# Designing a minibinder against an HNH/Endo VII nuclease toxin domain protein

The target was an HNH/Endo VII superfamily nuclease toxins domain-containing protein from Rotaria sordida, possibly just one domain of it.

Target sequence: MCGRKSRPDTDKPTFNNKADTSSTYRSEALNKAKDANGIARAQSPKSTTYVPEIRHGSPTGNKLRQYGYASQTGGSVTIRQDPATKYPDGESQKPHFNAGQTDEKLDQHHYFEKTNKK

Starting binder, 66 residues: SLEDEVEEAVEDFPGLFMEFQREQGLPPRLPSAAEARRFGLPFADWFLKNGPDDVKERIAKLKAAQ

The target's site included a helix bearing Arg26, Ser27 and Leu30, a loop from Arg41 to Pro45, and strands carrying Thr48, Tyr50, Arg65 and Tyr67. The binder's acidic helix 1 faced the target's Arg26 and Arg65, the start of helix 2 met the loop, and helix 4 lay against Thr48 and Tyr50.

Every structure and change in binding described here was predicted, not measured. Each step altered the current lead, the best design up to then, and was compared with it. All substitutions were in the binder.

## Step 1: Glu8Gln

Glu8, in helix 1, lay against the target's Arg26 and formed salt bridges with it and Arg65. Its replacement was computed to be neutral and was not kept. Gln8 still touched Arg26, suggesting that the charge here was dispensable.

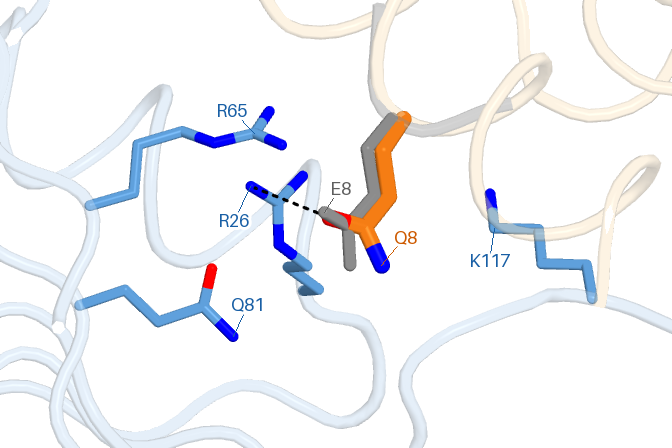
Glu8Gln near the target's Arg26 and Arg65, with the old side chain gray, the new one orange and target residues blue. Dashes in these pictures mark polar contacts in a single prediction; the discussion ignores those that don't recur across predictions.

## Step 2: Glu11Leu + Asp12Tyr + Phe13Asn + Arg58His

Glu11 and Asp12 paired with the target's Arg26, and Asp12 also bonded to Arg65 and Tyr67. Phe13, in the following loop, rested on the target's Pro45 and Tyr67, and Arg58, in helix 4, on Tyr50.

The set was computed to be unfavorable and was dropped. No reliable binding arrangement emerged. Losing both the Asp12 charge and the Phe13 ring may have contributed.

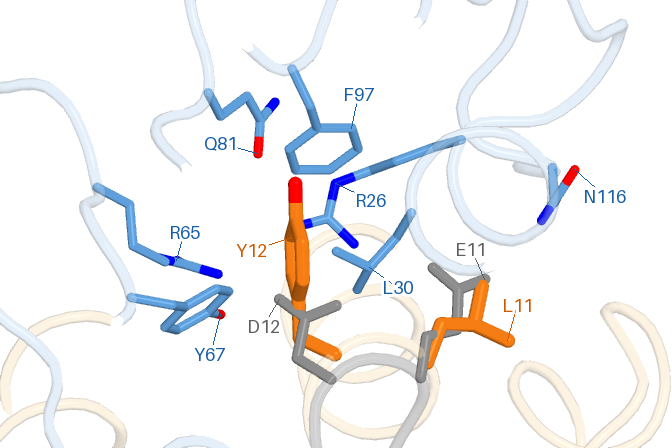
Asp12Tyr and Glu11Leu laid onto the lead's pose, near the target's Arg26, Arg65 and Tyr67.

## Step 3: Phe13Ser + Gly15Tyr + Asp54Asn + Arg58Asp

Besides positions 13 and 58, this step changed Gly15, whose backbone hydrogen-bonded to the target's Ala42 and Ser44, and Asp54, which touched the target's Thr48.

The variant was computed to be strongly unfavorable and was discarded. Its placement was uncertain. A tyrosine might have obstructed the close approach that glycine allowed, though no substitution was isolated.

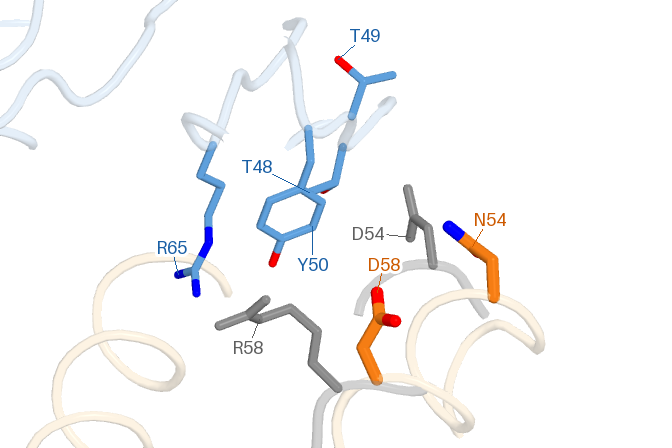
Asp54Asn and Arg58Asp laid onto the lead's pose, beside the target's Thr48, Tyr50 and Arg65.

## Step 4: Glu3Gln + Phe13Met + Ala33Glu + Arg58Lys

Glu3 (helix 1) and Ala33 (helix 3) had no lasting partners, while Phe13 and Arg58 each touched a target tyrosine. The lead stayed, as the combination was computed to be unfavorable. The complex could not be modelled dependably. Flexible methionine may have replaced the flat ring poorly, but the cause could lie elsewhere.

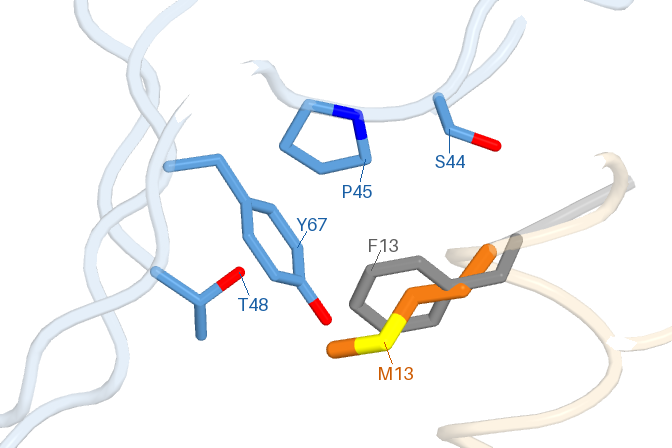
Phe13Met near the target's Ser44, Pro45 and Tyr67.

## Step 5: Leu16His

Leu16, in helix 2, only grazed the target's Ser44. Histidine was computed to be favorable, giving a new lead. His16 hydrogen-bonded to Ser44 through both backbone and side chain, and its polar ring probably suited the serine better than a hydrocarbon did.

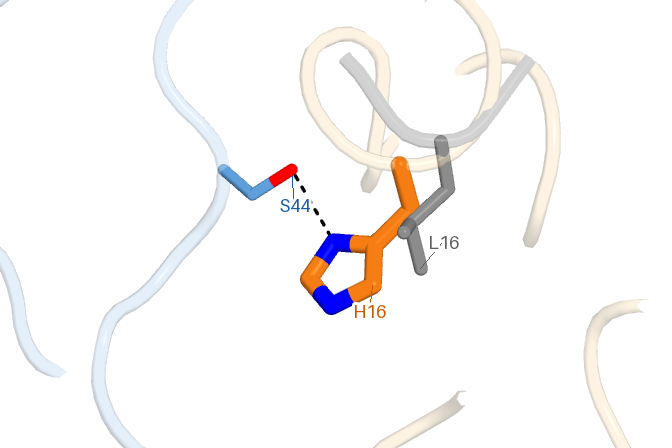
Leu16His beside the target's Ser44.

## Step 6: Gln21Lys

Gln21, further along helix 2, had no regular contact with the target. Lysine was computed to make little difference and was not adopted. It also found no partner, and the loss of the binder's Leu30 and Arg58 contacts with the target's Arg41 and Tyr50 had no evident cost.

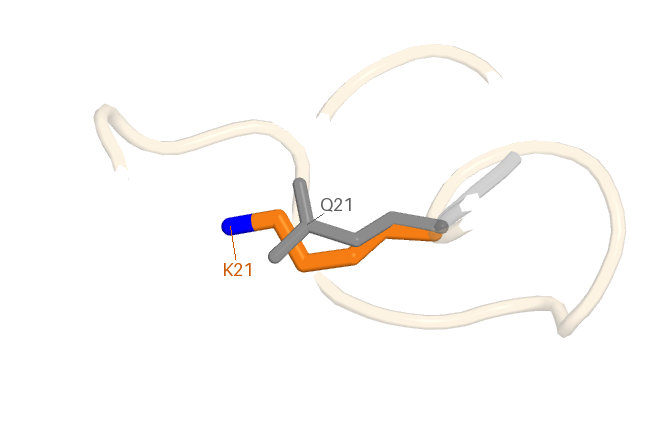
Gln21Lys, with no target residue close enough to be drawn.

## Step 7: Asp4Leu + Ala33Lys

Asp4, in helix 1, had no consistent partner, while Ala33 now touched Lys117 in the target's C-terminal tail. The pair was computed to be highly unfavorable and was rejected. No trustworthy pose was found. Both substitutions made the binder more positive, which plausibly suited the lysine-rich tail poorly.

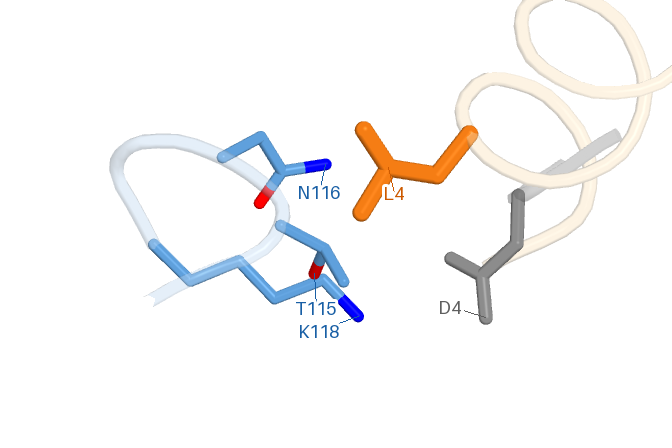
Asp4Leu laid onto the lead's pose, near the target's Thr115, Asn116 and Lys118.

## Step 8: Glu5Tyr

Glu5, in helix 1, formed a salt bridge with the target's Arg65. With tyrosine computed to be neutral, the lead stood. The ring lay against Arg65, perhaps compensating for the lost charge pair, while the binder's Val55 left the target's Thr48.

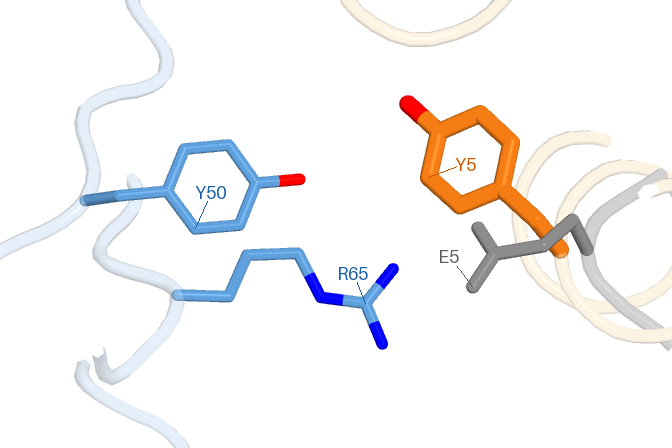
Glu5Tyr near the target's Tyr50 and Arg65.

## Step 9: Glu11Ala + Arg37Lys

Glu11 now rested on the target's Ser27 without a salt bridge, and Arg37, in helix 3, brushed the target's Lys117. The computed effect was negligible, and neither substitution was kept. Ala11 skimmed the target's Ser27 and Leu30, Lys37 had no partner, and the binder's Glu5 lost its salt bridge. Position 11 apparently did not need an acid.

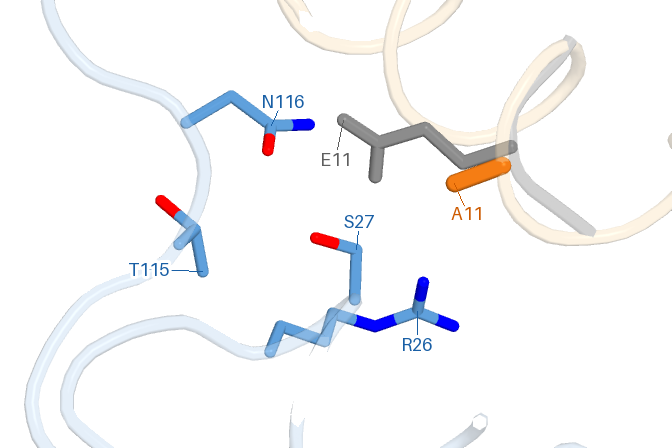
Glu11Ala near the target's Arg26, Ser27 and Asn116.

## Step 10: Asp12Asn + His16Leu

Asp12 linked the target's Arg26, Arg65 and Tyr67, and His16 bonded to Ser44. Replacing both was computed to be very unfavorable, so both stayed. The binding mode became unclear. Reversing step 5 probably explained some of the loss, and neutralizing Asp12 may have added to it.

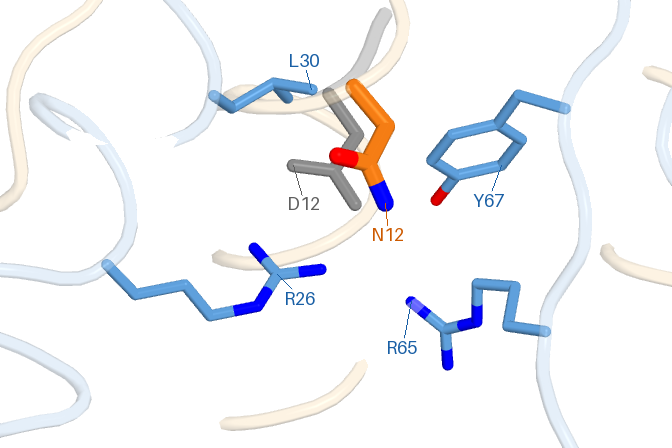
Asp12Asn laid onto the lead's pose, among the target's Arg26, Leu30, Arg65 and Tyr67.

## Step 11: His16Tyr + Leu30Phe

His16 bonded to the target's Ser44, and the binder's Leu30, in a loop, touched the target's Arg41 and Ala42. This pair was computed to be unfavorable and was set aside.

Phe30 kept the same partners, but Tyr16 touched Ser44 without hydrogen bonding. The binder's Gly15 also lost its Ser44 bond, and Pro14 left the target's Gln43. A new bond from the binder's Asp54 to the target's Thr48 backbone seemingly could not offset the looser hold on the loop.

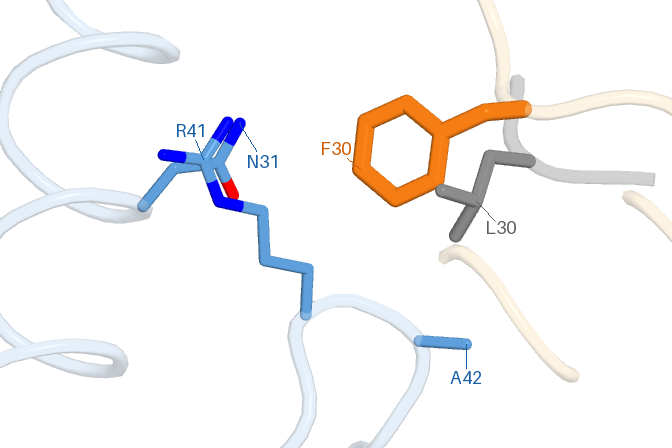
Leu30Phe near the target's Asn31, Arg41 and Ala42.

## Step 12: Asp4Gly + Arg58Lys

Asp4 still lacked a partner, while Arg58 hydrogen-bonded to the target's Tyr50 and sat near the like-charged Arg65. The computed result was strongly unfavorable, leaving the lead unchanged. No convincing complex formed in the model. Glycine may have weakened helix 1 and removed a useful charge, while lysine left the repulsion unrelieved.

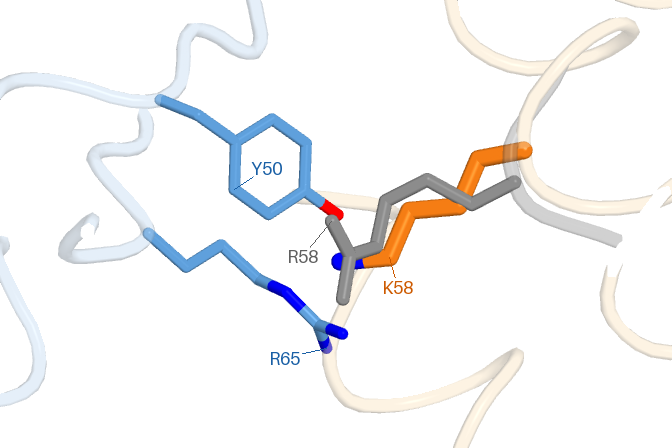
Arg58Lys laid onto the lead's pose, beside the target's Tyr50 and Arg65.

## Step 13: Ala9Leu + Arg58Asp

Ala9, in helix 1, made no sustained contact, and Arg58 lay between the target's Tyr50 and Arg65. Together these substitutions were computed to be favorable and entered the lead.

Leu9 gained no partner. Asp58 kept the Tyr50 contact and hydrogen bond without the charge clash, although the binder's Glu8 lost its bridge to Arg65. Relieved repulsion was a plausible reason, but Leu9 may have helped, and Asp58 had not rescued step 3.

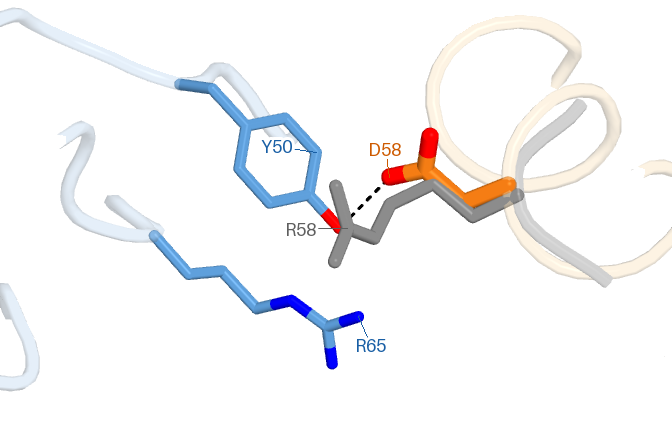
Arg58Asp beside the target's Tyr50 and Arg65.

## Step 14: Glu8Gln

Glu8 now paired only with the target's Arg26. Glutamine was again computed to be neutral and was not retained. As in step 1, contact with Arg26 survived without the salt bridge.

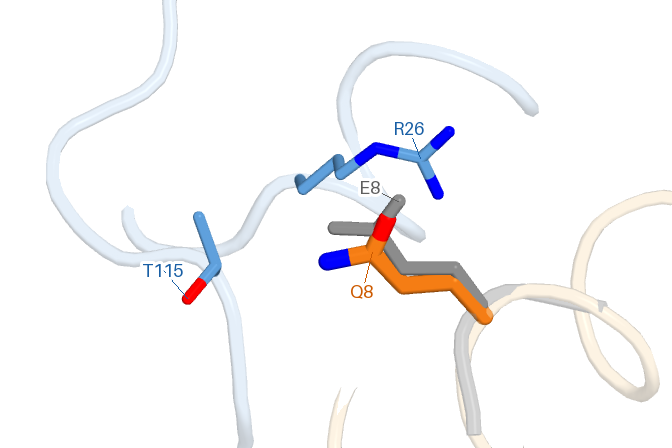
Glu8Gln near the target's Arg26 and Thr115.

## Step 15: Glu8Gln + Glu11Leu

Glu8 paired with the target's Arg26, and Glu11 touched Ser27. Changing both was computed to be favorable, and the variant became the current lead.

Gln8 touched the target's Arg26 and Thr115, Leu11 lay against Ser27, and the binder's Phe13 gained contact with Ser44. Since Gln8 alone was neutral, Leu11 made the difference in this background, though it had not saved step 2. Leucine may have covered this surface better than alanine, without glutamate's cost of shedding water.

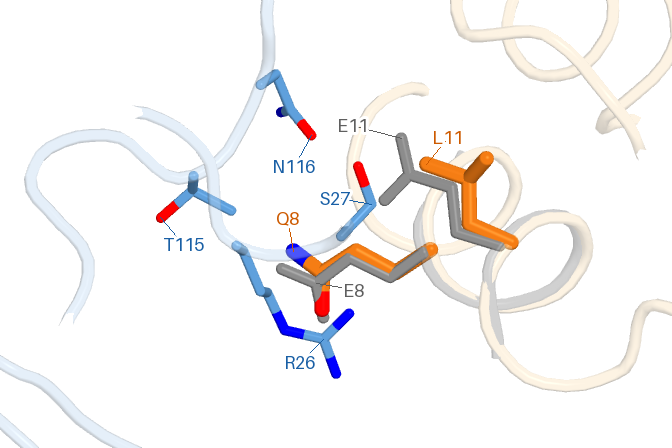
Glu8Gln and Glu11Leu near the target's Arg26, Ser27, Thr115 and Asn116.

## Step 16: Glu7Tyr + Pro14Trp

Glu7, in helix 1, touched the target's Asn116, and Pro14, opening helix 2, fitted against Ala42 and Gln43. The two aromatics were computed to be markedly unfavorable and were abandoned. The binder's position was unresolved. Tryptophan may have crowded the target's loop, though losing the Glu7 charge could also have mattered.

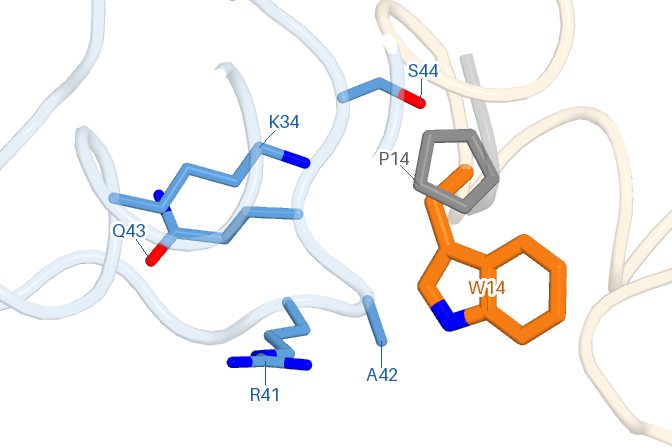
Pro14Trp laid onto the lead's pose, near the target's Arg41, Ala42, Gln43 and Ser44.

## Step 17: Met18Ile + Gln21Lys + Arg37Gln + Asp58Glu

In helix 2, Met18 grazed the target's Ala42 and Gln21 had no partner. Arg37 touched the target's Lys118, and Asp58 bonded to Tyr50. The set was computed to be favorable and was carried forward.

Ile18 and Lys21 changed no contacts, and Glu58 touched Tyr50 without the hydrogen bond. Gln37 bonded to the target's Lys117 backbone, while the binder's Asp4 and Glu7 gained salt bridges with Lys118. Removing Arg37's charge may have let the tail settle closer, but no substitution could be credited alone.

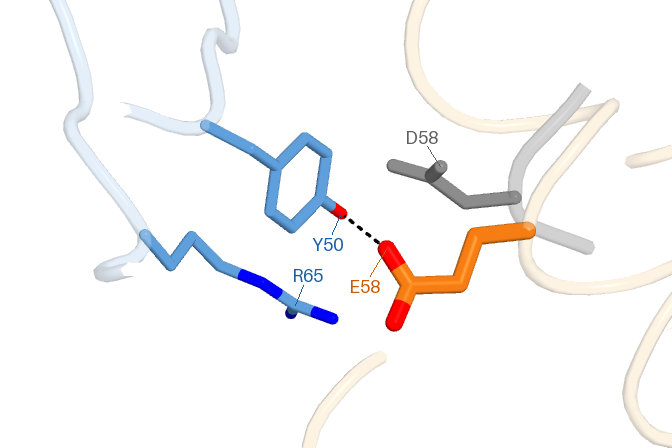
Asp58Glu beside the target's Tyr50 and Arg65.

## What the target wanted

The best design came from step 17 and carried Glu8Gln + Ala9Leu + Glu11Leu + Leu16His + Met18Ile + Gln21Lys + Arg37Gln + Arg58Glu. It was predicted to bind far better than the start, with a confidently modelled interface.

Final binder: SLEDEVEQLVLDFPGHFIEFKREQGLPPRLPSAAEAQRFGLPFADWFLKNGPDDVKEEIAKLKAAQ

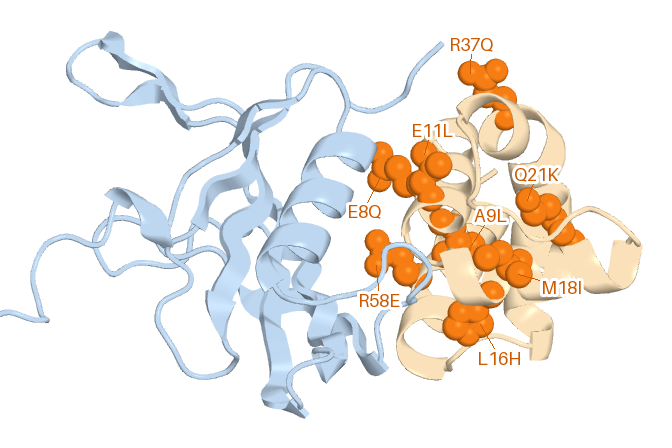
The final complex, with the target pale blue, the binder pale orange and side chains that differ from the start as orange spheres.

The predictions favored keeping the binder's Asp12 against the target's Arg26 and Tyr67, and its Phe13, Pro14 and Gly15 along the target's loop, although these were only ever changed in combinations. The clearest preferences were a hydrogen-bonding histidine at binder position 16 for the target's Ser44, and leucine at 11, alongside Gln8, for Ser27. Binder positions 5 and 8 tolerated losing their charge.

Less directly, the predictions favored an acid at binder position 58 near the target's Tyr50 and Arg65, and acids at 4 and 7 with a neutral polar residue at 37 for the target's basic tail. They argued against bulky residues at binder positions 14 and 15, giving up the Ser44 hydrogen bonds, and placing positive charge beside the target's Arg65 or tail lysines.